Our target was a PIN domain-containing protein from Asticcacaulis: MTAVLDSSAVLALLWREKGCDIVETYLRDAMISTINLAEVYTKCTERSVDPGVVASVLAKQSVTIVDFSAPQALLAGKLRQQTKALGLSLGDRACLAVAMMERATVVTADKPWANVGLNLKIVVIR

We started from this nanobody: DVQLVESGGGLVQPGGSLRLSCAASESISHFFFMAWYRQGPGEQRELVAVITRGGTTAYADSVKGRFTISRDNAKNMVYLLMSNLRPEDTAVYYCNRFPDSPWGQGTQVTVSS

Computed backbone of the complex, before any changes:
Amino acid sequence: MTAVLDSSAVLALLWREKGCDIVETYLRDAMISTINLAEVYTKCTERSVDPGVVASVLAKQSVTIVDFSAPQALLAGKLRQQTKALGLSLGDRACLAVAMMERATVVTADKPWANVGLNLKIVVIR
Amino acid sequence: DVQLVESGGGLVQPGGSLRLSCAASESISHFFFMAWYRQGPGEQRELVAVITRGGTTAYADSVKGRFTISRDNAKNMVYLLMSNLRPEDTAVYYCNRFPDSPWGQGTQVTVSS
């Protein structure tokens, strides 16, 4: 089973938030967009946590790091109409774009994603 | 929150080895990351090594190839094997549930000729 993690799911794992054990069960076959990684590294920096730890672990794990591509950018832009009412950011739409292109399950800690109305499987971890 | 107690520090000559131990007050089998940090005189605390529950490790460039982190989930222990020690490795070493468990007292490692 292939999953795409948004930044909130990764942060839940890092900070042991409610539902973090669920995130861990998806790590074996997980993907994450470089956009979402930038958000994670930003939060780490804000909290005085070395983002290099996350980067180093991911380099040695089976997690696939997905560069943000021109086709993904187009799809993320098109997703604005369907996601505007839920307030999903560009980073959120980048995650959704990867999930749609890869036909993958989305793993998120953000409850509003359950209502996104896309033809995707979405796991809200809490 | 978890309490972590570090031990195994001491005085060692350059080129020597030490094995640091970290005992946890509760099961570490559920903690995805365990880590070692160090703080030298007048310096900020820096990450030295991290290990995941599945055994994937990462190291600061300054210690890569010389230090090995390991964990024994059954014994609630985390270890740092330090080899080929250098004077710049002198620091108080801290175990932590990365990224944010409370800090313990640490264990002093002093490398001097």

The site was a largely helical patch, with the target's hydrophobic L13, L14, W15, L27, V53 and V57 alongside its charged R16, E24 and K60. The nanobody met it with all three CDR loops and one framework residue. I'll number each chain sequentially, without an antibody scheme. Every structure and outcome here was computed, and none was measured. Each mutant was made from the best design so far, which I'll call the baseline, and compared with it.

## Positions 98 and 99

We began in CDR3, with F to L at position 98 and P to A at position 99. F98 had rested against the target's V49, and P99 against its L14 and W15. With this pair, the target was predicted to be held far more tightly, so the mutant became the baseline.

L98 now lay against target L14, A99 kept W15, and the binder's F33 gained target L13. Perhaps the smaller side chains let the loop settle better, though neither substitution could be credited alone.

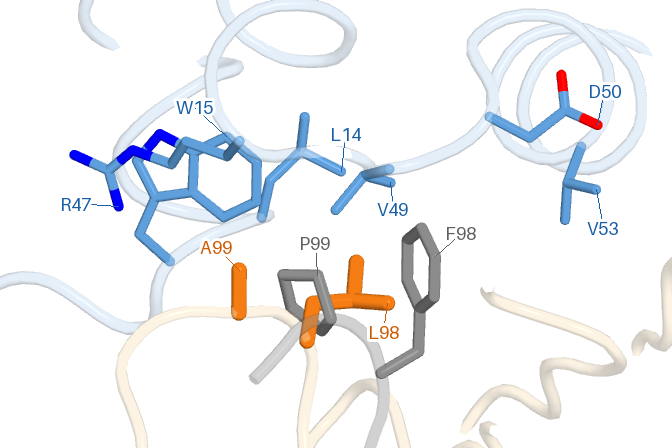
F to L at 98 and P to A at 99 near target L14, W15 and V49, with old side chains gray, new ones orange and target residues blue. The close-ups each come from a single predicted structure, whose polar contacts are dashed; a bond that most other predictions lack is treated as absent in the text.

## Positions 57 and 58

In CDR2 came T to V at position 57 and A to L at position 58. T57 had made a backbone hydrogen bond to target K60, and A58 had touched target V53. For this binder, the pair greatly hindered predicted binding and was dropped. No reliable pose emerged, so there were no new contacts to explain why.

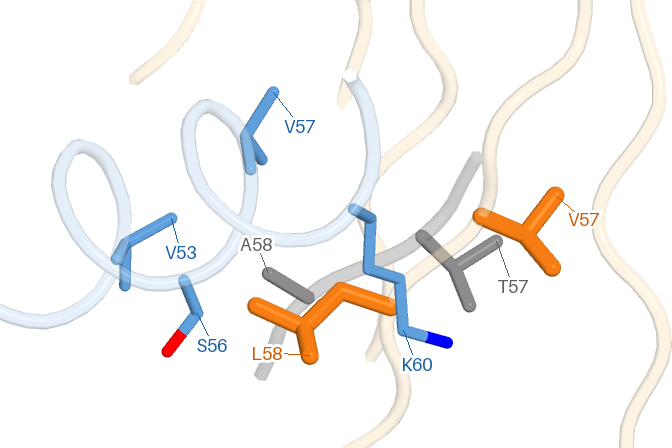
T to V at 57 and A to L at 58, beside target V53 and K60.

## Positions 98 and 99 again

Next were L to W at position 98 and A to I at position 99, replacing residues that touched target L14 and W15, respectively. Modelled binding afterward was far weaker, and the baseline stood. The complex could not be placed with confidence. Both side chains had grown, so crowding was a plausible cause.

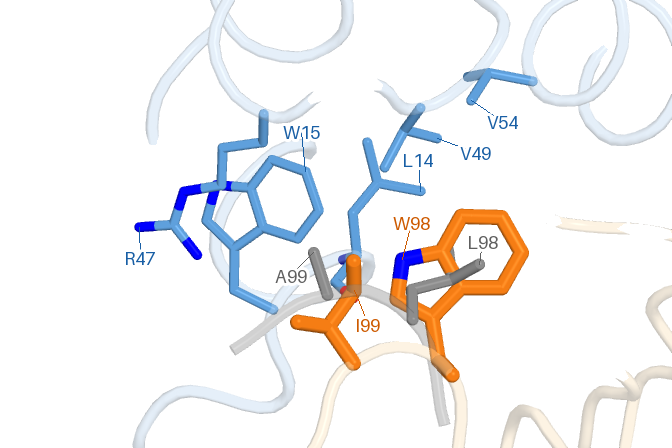
L to W at 98 and A to I at 99, near target L14 and W15.

## Positions 50 and 99

This mutant combined V to I at position 50, where CDR2 met target V53, with A to L at position 99, beside target W15. The predicted hold on the target was much looser, and neither was kept.

Yet I50 added target V57, and L99 added target R47. The contacts didn't explain the loss, a reminder that touching more residues need not mean fitting better.

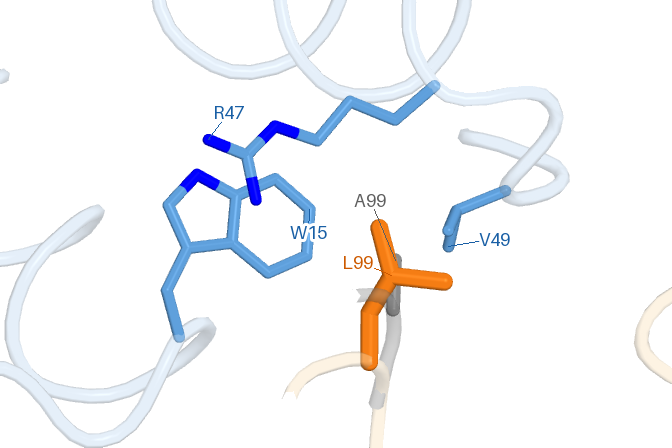
A to L at 99, with target W15, R47 and V49.

## Positions 56 and 99

Then came T to R at position 56 and A to Y at position 99. In CDR2, T56 had leaned on target K60 and hydrogen-bonded to Q61, while A99 touched target W15. The pair badly hurt computed binding and was discarded.

The pose was uncertain. Arginine may have been repelled by K60, or tyrosine may have been too bulky beside W15.

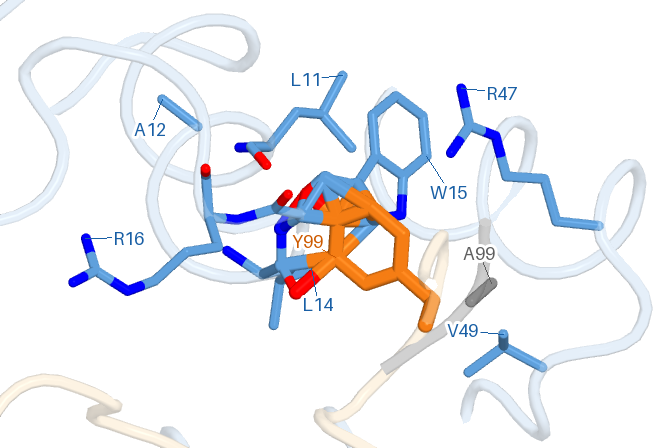
A to Y at 99, among target L14, W15, R16 and R47.

## Positions 33 and 59

Here we had F to N at position 33 and Y to A at position 59. F33, in CDR1, had covered target L13, L14 and V57, whereas Y59, in CDR2, only grazed target V53. Predicted binding was much weaker, so we kept the baseline. No dependable pose remained, and I suspected the loss of F33's hydrophobic ring, although this pair couldn't establish that.

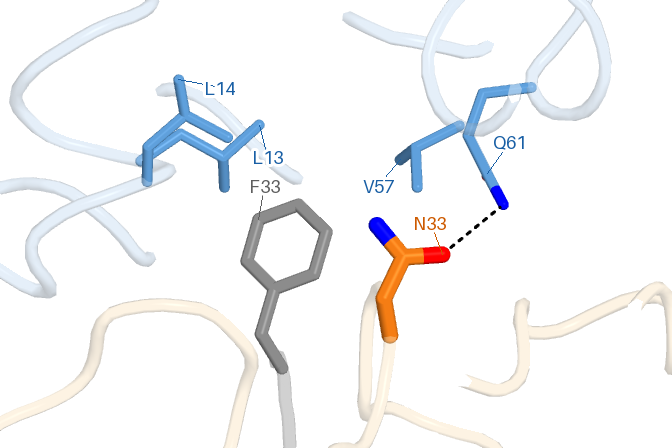
F to N at 33, facing target L13, L14 and V57.

## Position 33

A single substitution, F to Y at position 33, added a hydroxyl to the ring lying against target L13, L14 and V57. The target was expected to be held far more weakly, and phenylalanine stayed. The model found no convincing arrangement, possibly because a polar group is costly to bury among hydrophobic side chains.

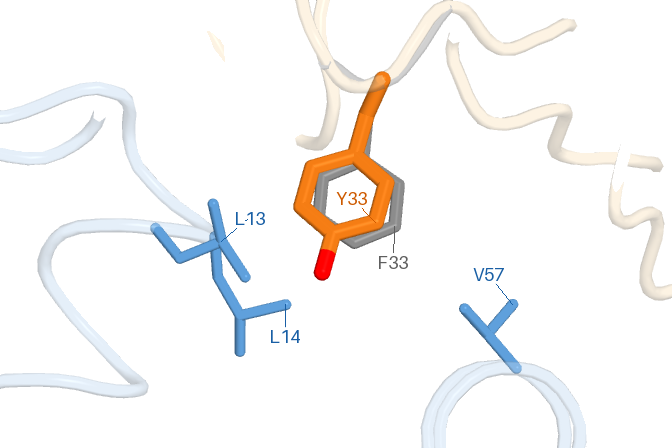
F to Y at 33, laid onto the earlier design's pose beside target L13, L14 and V57.

## Positions 32 and 58

The next mutant carried F to L at position 32 and A to E at position 58. F32, in CDR1, had contacted target L13, E24 and L27, and A58 sat against target V53. Together they strongly hindered modelled binding and were set aside. Without a trustworthy pose, lost aromatic packing and a charge beside valine both remained possible causes.

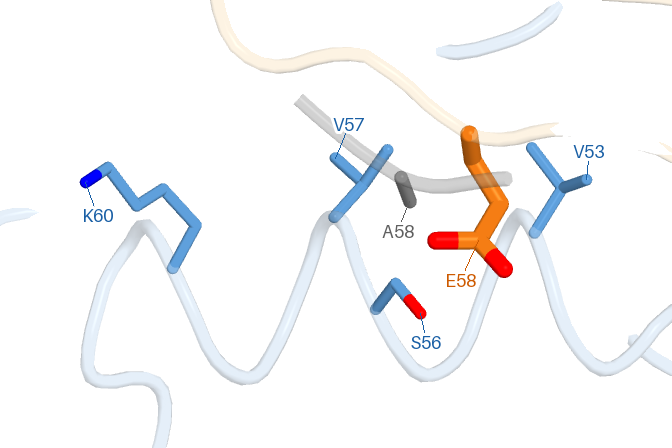
A to E at 58, near target V53, S56, V57 and K60.

## Position 53

R to Y at position 53 replaced the CDR2 arginine that formed a salt bridge with target E24. Binding after this substitution was predicted to be far weaker, and the baseline held. The pose was unresolved, but tyrosine carries no positive charge, so losing the salt bridge was the likely reason.

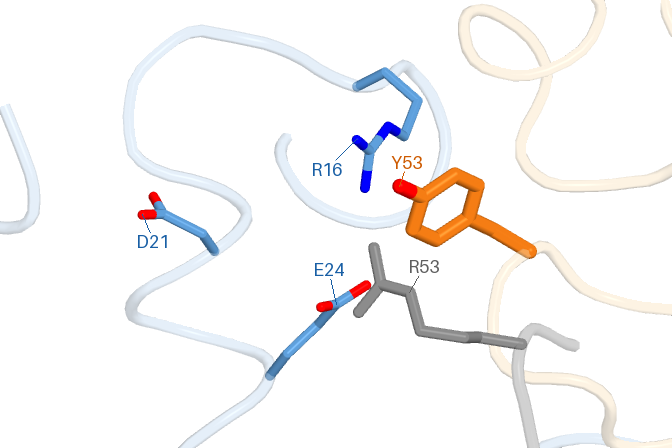
R to Y at 53, with target R16, D21 and E24.

## Position 58

A to L at position 58 now appeared alone, at the contact with target V53. The computed grip on the target was much weaker, and alanine stayed. Again there was no reliable pose. Leucine was therefore enough to do the damage without its earlier partner at 57, probably because space was tight.

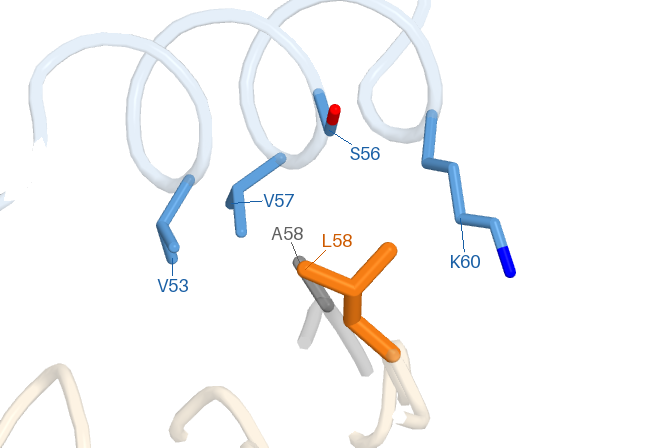
A to L at 58, beside target V53, S56, V57 and K60.

## Positions 52 and 98

T to A at position 52 came with L to V at position 98. T52, in CDR2, had only brushed target V57 and Q61, while L98 lay on target L14. For this binder, the pair severely hindered predicted binding and was dropped. The placement was uncertain. Valine may have been too short to reach L14, though a role for T52 couldn't be excluded.

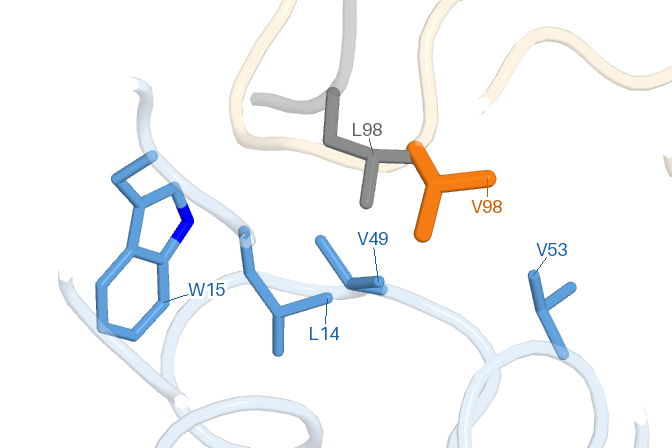
L to V at 98, near target L14 and W15.

## Position 97

R to Q at position 97 changed a CDR3 arginine that pressed against the target's R16. Modelled binding afterward was stronger, and this mutant became the baseline.

Q97 made only glancing contact with R16. Replacing one of two neighboring positive charges with a neutral amide probably relieved a repulsion that cost more than the packing was worth.

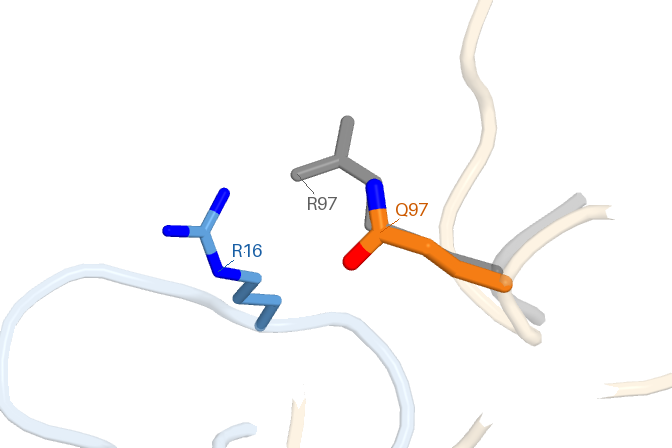
R to Q at 97, opposite target R16.

## Positions 53 and 56

We then had R to K at position 53 and T to I at position 56. R53 had paired with target E24, and T56 had touched target K60 and hydrogen-bonded to Q61. The target was predicted to be held more tightly, and both substitutions joined the baseline.

K53 preserved the salt bridge. I56 gave up the hydrogen bond but nestled against target V57, K60 and Q61, while the binder's A58 lost a contact with V57. Broader nonpolar packing may have helped, but the substitutions were never separated.

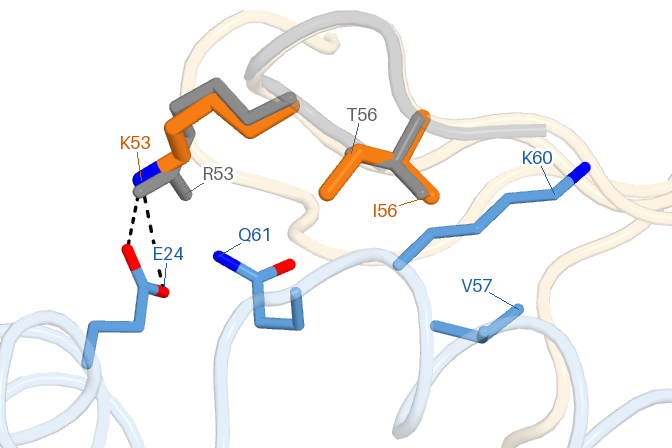
R to K at 53 and T to I at 56, with target E24, V57, K60 and Q61.

## Position 58 again

A to P at position 58 put a ring where alanine had met target V53. This greatly hindered computed binding and wasn't kept.

P58 touched target V53 and S56, but the binder's T57 lost its backbone hydrogen bond to K60, its I56 lost Q61, and its framework L47 lost V53. Proline's constrained backbone probably disturbed the surrounding fit.

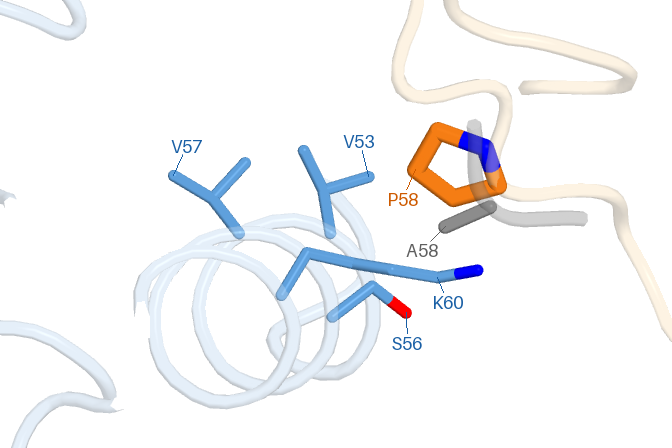
A to P at 58, beside target V53, S56 and K60.

## Positions 33 and 98

This mutant paired F to L at position 33 with L to S at position 98. F33 had covered target L13, L14 and V57, and L98 by now touched target L14 and W15. Predicted binding was far weaker, leaving the baseline unchanged.

L33 scarcely reached L14, while S98 touched W15 and hydrogen-bonded to its backbone. The binder's H30 gained a backbone hydrogen bond to target R16 and its F32 reached Q61, but its I56 lost V57 and its A99 lost W15. The new bonds apparently couldn't repay the lost hydrophobic packing.

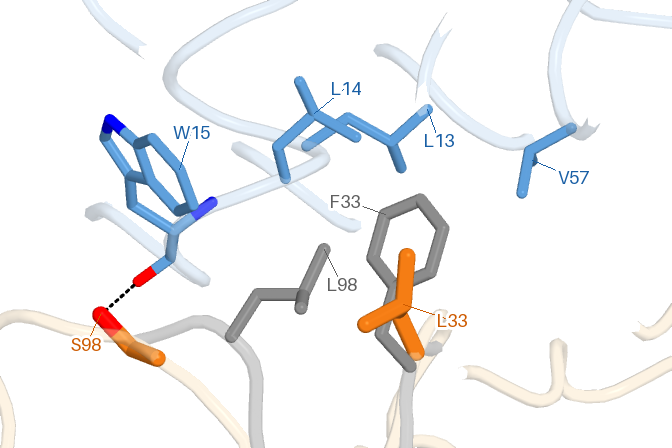
F to L at 33 and L to S at 98, with target L13, L14, W15 and V57.

## Position 33 again

F to Y at position 33 returned on the updated baseline, where the ring still met target L13, L14 and V57. The target was expected to be held much more weakly, and the substitution was dropped.

Y33 kept L14 and V57 but lost L13, and the binder's I56 lost target V57. The hydroxyl may have pushed the ring out of its seat.

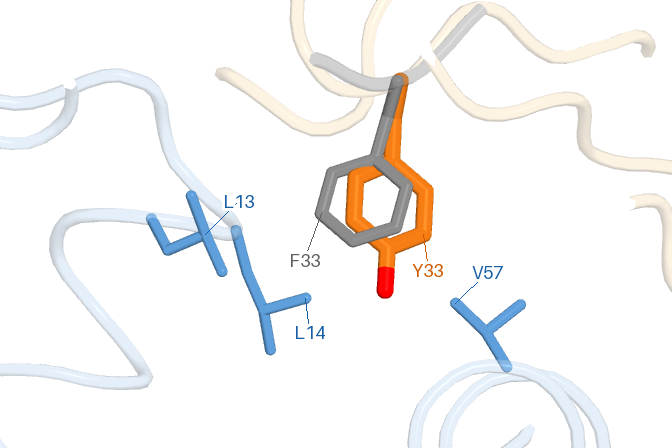
F to Y at 33, against target L13, L14 and V57.

## The resulting design

Our best design overall was this one: DVQLVESGGGLVQPGGSLRLSCAASESISHFFFMAWYRQGPGEQRELVAVITKGGITAYADSVKGRFTISRDNAKNMVYLLMSNLRPEDTAVYYCNQLADSPWGQGTQVTVSS

It carried K53, I56, Q97, L98 and A99. Its interface was confidently modelled, and its predicted binding was far stronger than at the start.

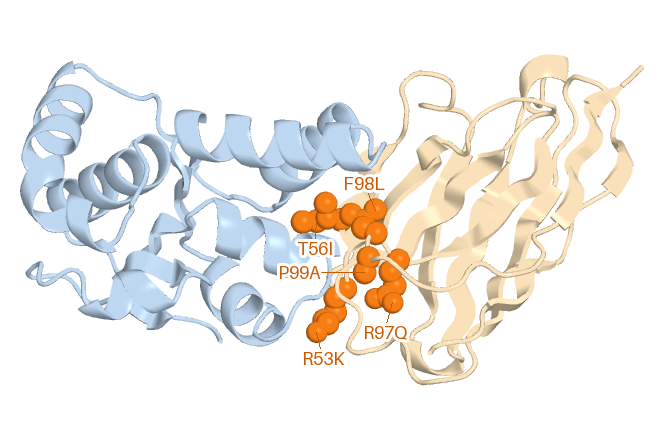
The whole final complex, with the target pale blue, the binder pale orange and the changed side chains as orange spheres.

So what did this target want? The predictions favored hydrophobic cover of its helices: the binder's F33 on L13, L14 and V57, its F32 on L13, E24 and L27, and its L98 and A99 around L14 and W15. The binder's L47, V50 and a small A58 met target V53, while its I56 lay along V57, K60 and Q61, next to T57's backbone hydrogen bond. They also favored a positive residue at binder position 53, facing E24, and a neutral one at 97, near R16.

Single substitutions argued against tyrosine at 33 or 53, and against leucine or proline at 58. Paired substitutions suggested, less firmly, keeping leucine at 98 and avoiding bulk at 99. Overall, the predictions favored closely fitted nonpolar side chains, with no like charges facing each other across the interface.